Designing a helical minibinder for the manganese transport regulator

This site on the manganese transport regulator is a helical surface crowded with glutamates and aspartates, with a threonine, leucines and tyrosines among them. Charged groups are comfortable in water, so any binder that covers them has to repay the cost of displacing that water. Every structure and outcome here comes from a prediction model's assessment of the interface, not from measurement.

Target sequence: MTHQYKSQYRTVRGYQLDNQQENELTSAMEDYLEMVCRQCKENGYTRVSRISELLNVRPSSASKMIARLVKLGYLKYDAYESILLEEKGEQAGTYLLYRHDIVEQFLRLIGNNNPLKEVELIEHSLNSSTVEQVSILLDFFEENISLKKQYMEYSKKKSVIIDTLQK

Starting binder, 87 residues: MSSRELLEELLALLRRRGNGPAYRMIKRMIRRALRNGGNSPDLRFIIRQFMFRRREDPEFFREFMRILSRFDPELVRYLLREMRRRQ

Here is the predicted structure of the unmutated complex.
């Protein structure tokens, strides 16, 4: 027992501040870039008003964040004020979409049939090495269907289906 | 060649040659596109991921372009013009 050992634990806010110092994108910026990437994937472009609506934020907040992403080289405006991905933004945004899918598939594997809220709350906290290991775990079960089935049977025996996860 | 057949051939290429997080990511994108029928914006997005990495493994990229040319030779001609323009 040593109280002299430097604590590695922090509050959620403390971890968020550490991440801001180490990463170019904050969690909020990642949410915006991810949504812009979704919209550009579907439609080729997006607009501030659409992003504001989809993220349920004020248009002024969306405008400011998008302008910051443009300044950092992730996004650009065209002549009609449509928002387009730069190459940097498409690469980063594609990773963010992949991370979202990985976390979603993991939560479904462990019994969460409506995982969107939990995905949105936790995905920003995972570093890339963690996402990679979860991806490998998912691949392992996809490549070993009999083992996946055994896990799901074991999980069912050890748990009661939680009504909130089923709804 | 159909979109589904293209995606299946690209997946096979990645299984032979793909190592590391980027290739694992692309493999999952392809599997998602296959679940969605293969005719979506996902396909164009997947193709761009291969284009972004064209210089990392030129032999891999040549195989990718060969497969793509059987699917859509006009797209390949367009992509080659864009590569020359961007030097």

The binder meets the target with its second and third helices. Each design is made from, and compared with, the best so far, which I call the reference.

The first design combines R32P and F45N, and predicted affinity falls. On helix 3, Phe45 lies against target Cys37, Lys41 and Glu90, whereas the smaller asparagine reaches only Lys41. Binder Asp42 also loses its salt bridge to that lysine. Binder Arg32 only grazes target Asp101, but proline could distort helix 2, so either mutation may be responsible.

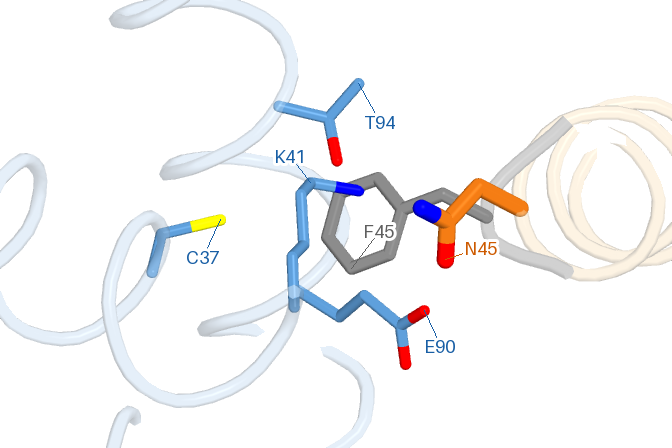
F45N beside target Cys37, Lys41 and Glu90, with the old side chain in gray, the new one in orange and target residues in blue. Each close-up shows one of several predicted models, with close polar atoms joined by dashes; only those that persist from model to model count as bonds in the text.

R31K with F52D ranks lower. On helix 2, Arg31 pairs with target Asp139 and Glu142, while lysine keeps only Glu142. On helix 3, Phe52 rests on target Glu87, Glu90 and Gln91. Aspartate hydrogen-bonds to Gln91 but brings negative charge close to Glu87, so repulsion may add to the lost pairing.

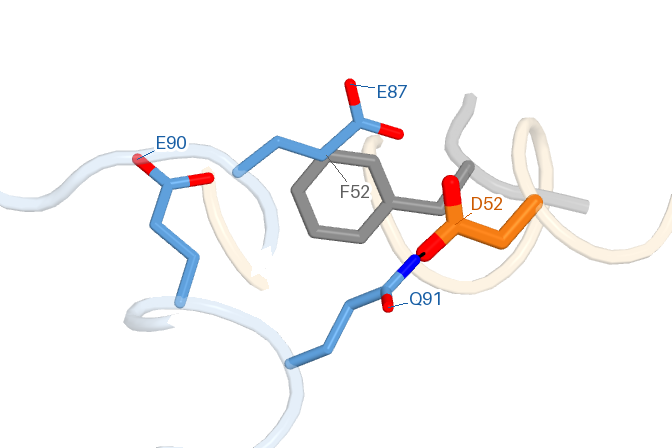
F52D with target Glu87, Glu90 and Gln91.

D42W is predicted to be strongly deleterious. Asp42, on helix 3, forms a salt bridge with target Lys41. With a bulky, uncharged tryptophan there, the binder cannot be placed reliably, leaving no new contacts to interpret.

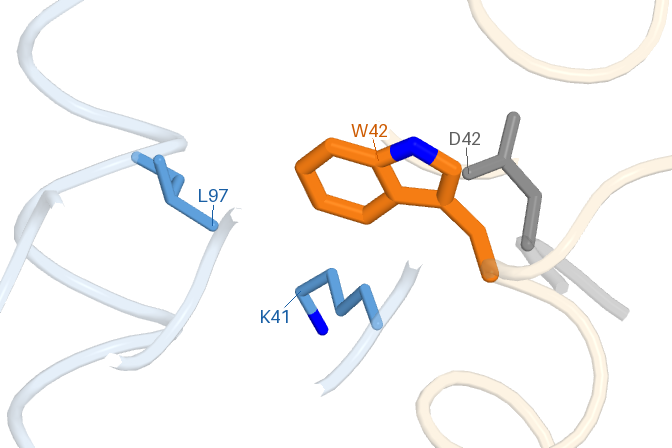
D42W with target Lys41 and Leu97.

With D42P, predicted affinity falls. Proline touches target Lys41 but cannot pair with its charge, and binder Arg28 and Arg31 lose their salt bridges to target Glu142. The aspartate may therefore help position the whole binder.

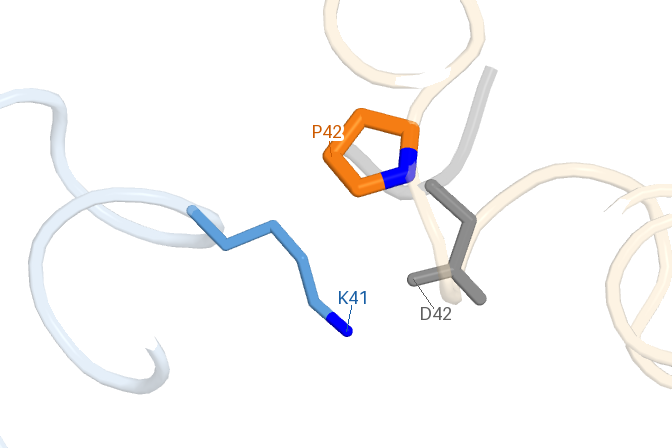
D42P with target Lys41.

R24V with P41A ranks far lower. Arg24, on helix 2, pairs with target Glu132 and Asp139 and lies along Ser135 and Ile136, while Pro41 on helix 3 only brushes target Lys41. The mutant has no trustworthy placement. Losing the arginine is the likelier cause, though this design does not isolate it.

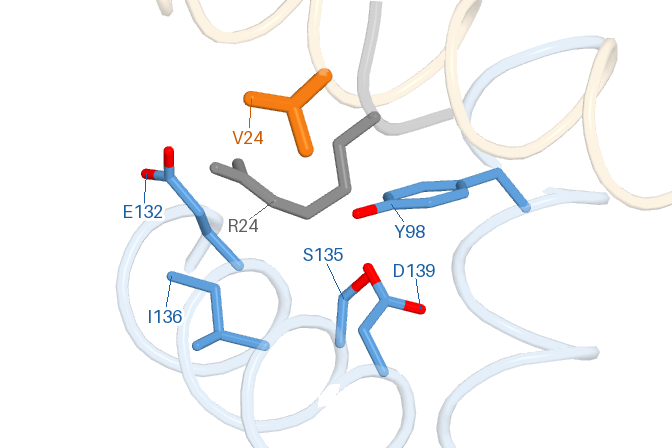
R24V with target Glu132, Ser135, Ile136 and Asp139.

Combining M25V and Q49E makes predicted affinity fall sharply. Met25 on helix 2 covers target Thr94, Tyr95 and Tyr98, and Gln49 on helix 3 hydrogen-bonds to Thr94. The new complex is too uncertain to read. Valine's short reach and an added acid facing an acidic surface are both plausible costs.

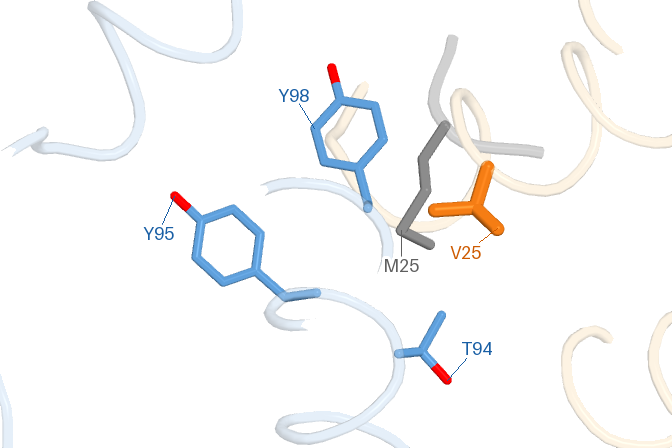
M25V with target Thr94, Tyr95 and Tyr98.

N36R is predicted to be neutral and is not kept. Asn36, on helix 2, makes no lasting contact, and arginine ends up near the similarly charged target Lys41. Extra positive charge apparently offers little without a partner, even on an acidic target.

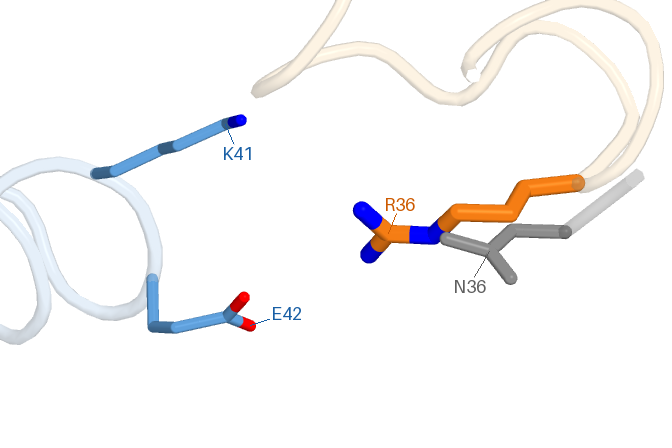
N36R with target Lys41 and Glu42.

R24M ranks lower. Methionine still touches target Glu132 and Ile136, but the salt bridges to Glu132 and Asp139 disappear, and binder Pro21 leaves Glu132. This suggests that position 24 needs charge as well as length.

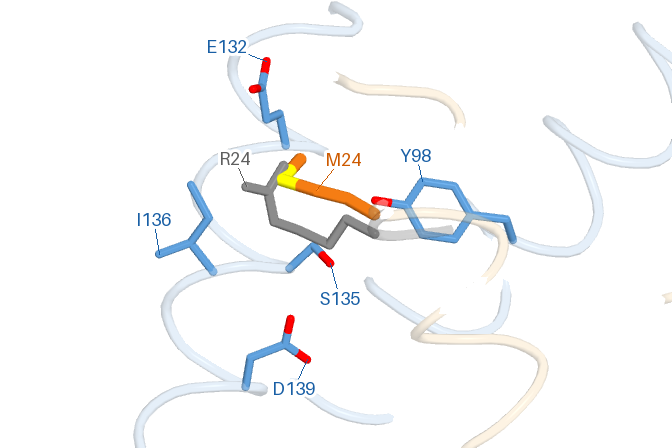
R24M with target Glu132, Ser135, Ile136 and Asp139.

Predicted affinity falls with R48Y. Arg48, on helix 3, both lies against target Glu90 and pairs with its carboxylate. Tyrosine preserves only the packing, so the salt bridge is probably what is missed.

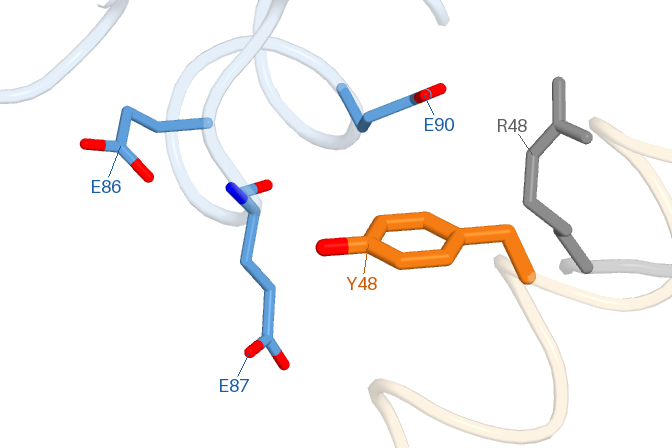
R48Y with target Glu86, Glu87 and Glu90.

F60L ranks higher and replaces the starting design as the reference. Neither phenylalanine nor leucine at this helix 4 position makes sustained contact with the target, so the contacts do not explain the gain. A change in the binder's internal packing is one possibility.

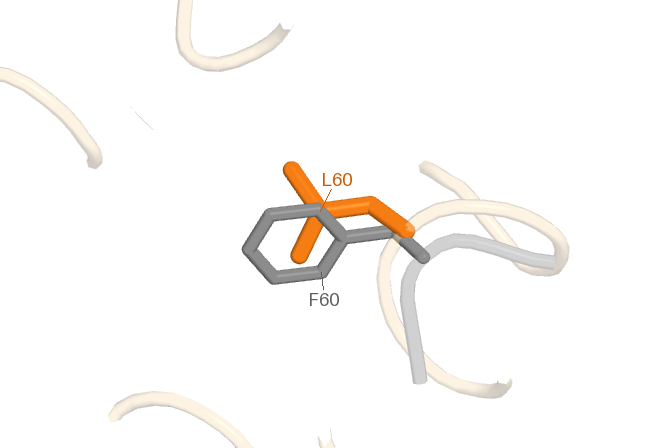
F60L, with no target residue close enough to draw.

N39D with D42E is predicted to be deleterious. Binder position 39 is in a loop and holds no stable target contact either way. Glutamate at 42 keeps the negative charge but only skims target Lys41, losing the salt bridge. As with the earlier replacements, aspartate's particular fit seems to matter, although N39D may contribute.

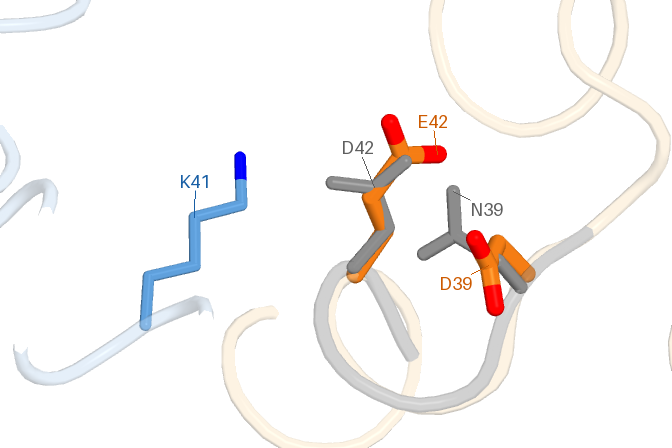
D42E and N39D with target Lys41.

With R32Q and F52W, predicted affinity rises, and both are carried forward. In the reference, Arg32 now forms a salt bridge with target Asp101, which glutamine exchanges for a hydrogen bond. Tryptophan retains the packing against target Glu87, Glu90 and Gln91 and adds a hydrogen bond to Glu87, something its ring NH allows. Binder Gln49 loses contact with target Thr94, so that interaction appears dispensable. Neither mutation can be credited alone.

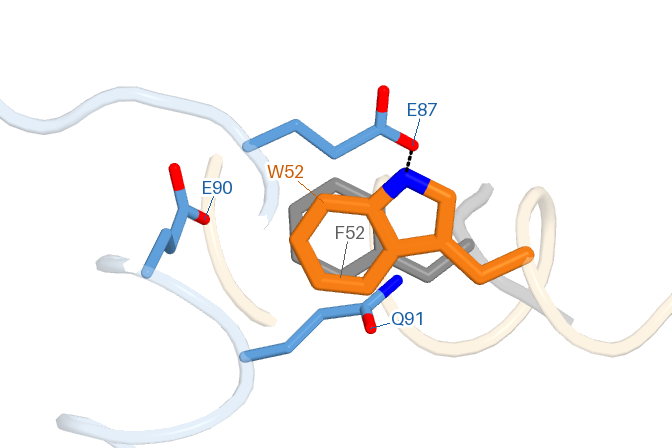
F52W with target Glu87, Glu90 and Gln91.

W52F with L79A ranks lower. Restoring phenylalanine removes the hydrogen bond to target Glu87, and binder Phe45 shifts from target Leu85 to Cys37 and Thr94. Leu79, on helix 5, has no regular contact with the target, but trimming it could loosen the binder's fold, so this is not a clean test of tryptophan.

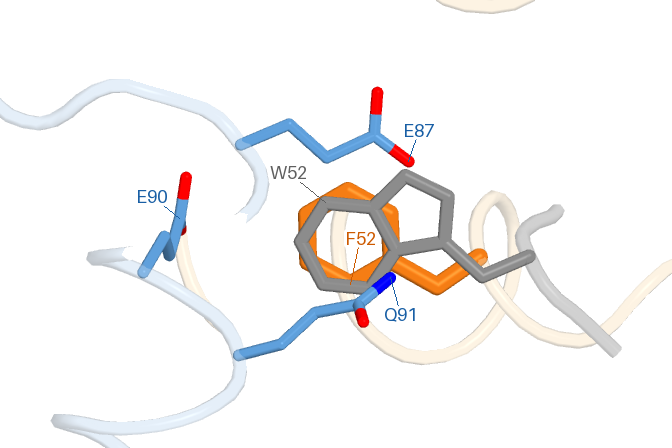
W52F with target Glu87, Glu90 and Gln91.

For R31I with F45L, predicted affinity falls steeply. Isoleucine gives up the salt bridges from Arg31 to target Asp139 and Glu142. Where Phe45 touches target Lys41, Leu85 and Glu90, leucine keeps only Glu90. Binder Lys27 picks up Asp139, but that apparently cannot offset losses on both contacting helices.

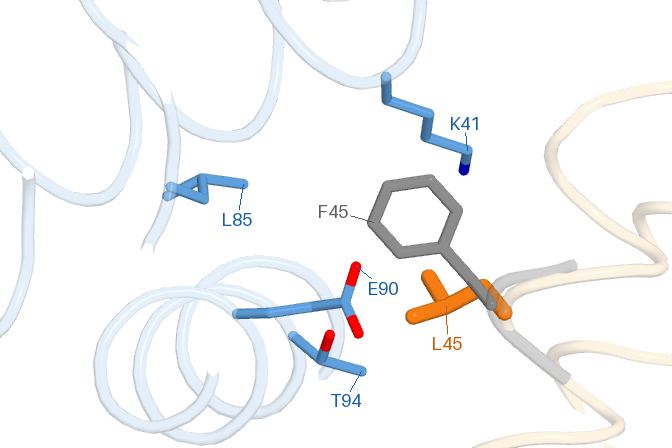
F45L with target Lys41, Leu85 and Glu90.

M29F is predicted to be beneficial and joins the reference. Met29, on helix 2, touches only target Thr94, whereas phenylalanine also reaches Leu97 and Tyr98. The broad ring probably covers this uncharged patch better. Nearby, binder Lys27 gains a salt bridge to target Asp139, and target Asp101 gains a salt bridge from Arg35 and packing from Arg28. In exchange, binder Pro21 leaves target Glu132, and Phe45 leaves target Leu85 and Glu90.

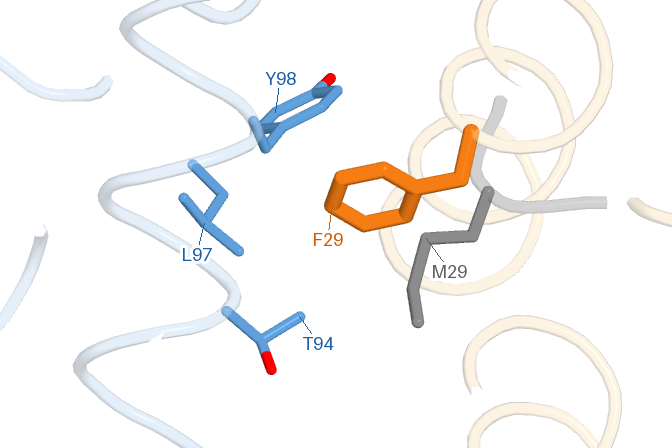
M29F with target Thr94, Leu97 and Tyr98.

W52L ranks about level with the reference, so tryptophan stays. In this reference Trp52 rests on target Glu87 and Glu90 without its earlier hydrogen bond, and leucine hardly reaches Glu90. A large ring here seems unnecessary, at least once Phe29 is present.

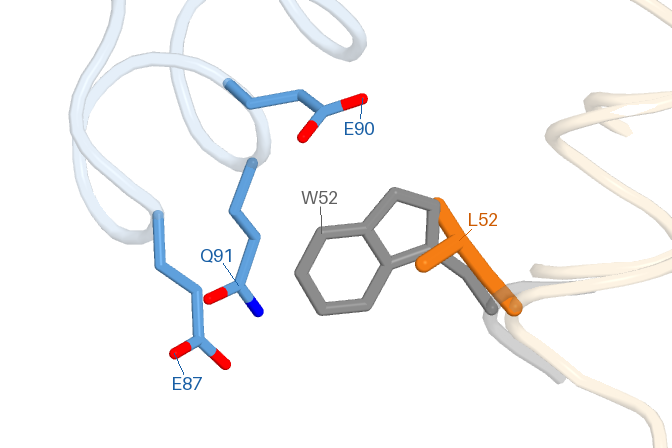
W52L with target Glu87, Glu90 and Gln91.

P41E together with W52L ranks lower. Leu52 again makes only glancing contact with target Glu90. Since W52L alone is neutral, suspicion falls on P41E or the combination. Like the proline, binder Glu41 touches target Glu42, now setting acid against acid. Binder Arg28 and Gln32 also let go of target Asp101, and Phe45 of target Thr94, suggesting a wider shift.

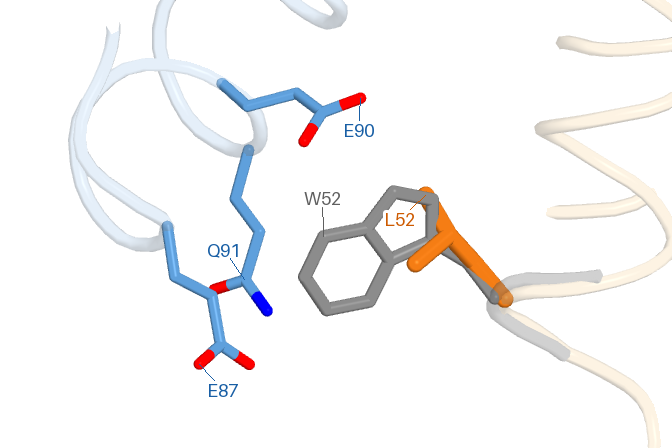
W52L in this double mutant, with target Glu87, Glu90 and Gln91.

The best design overall carries M29F, R32Q, F52W and F60L. It ranks far higher than the start, and its interface is predicted with confidence.

Final sequence: MSSRELLEELLALLRRRGNGPAYRMIKRFIRQALRNGGNSPDLRFIIRQFMWRRREDPELFREFMRILSRFDPELVRYLLREMRRRQ

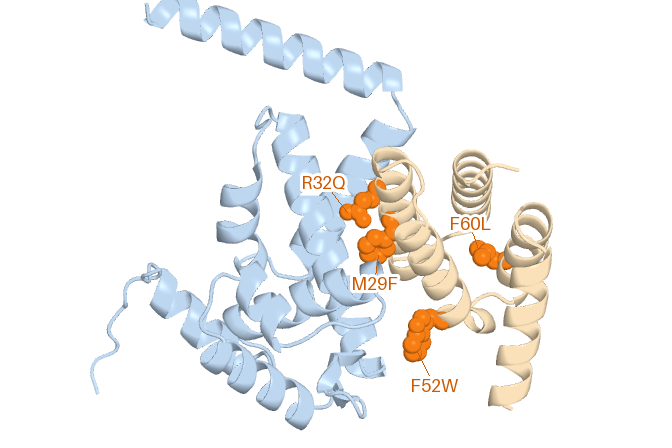
The final complex, with the target in pale blue, the binder in pale orange and side chains that differ from the start as orange spheres.

For this target, the predictions favor a nonpolar center surrounded by well-placed charges. In the center, binder Met25, Phe29 and Phe45 together cover target Thr94, Leu97 and Tyr98, with the clearest evidence supporting an aromatic ring at 29. Around it, long basic side chains at binder positions 24, 27, 28 and 31 meet the target's acids from Glu132 to Glu143, while Gln32 and Arg35 engage target Asp101. Single mutations support arginine at 24, arginine at 48 opposite target Glu90, and aspartate at 42 opposite target Lys41. Binder position 52 accepts tryptophan or leucine, and leucine is preferred to phenylalanine at 60, away from the interface.

The predictions disfavor trading the salt bridges at 24, 42 or 48 for packing alone. On the weaker evidence of paired mutations, they also argue against shrinking Met25 or Phe45, replacing Arg31, or adding acids at binder positions 41, 49 or 52, which face an already acidic surface.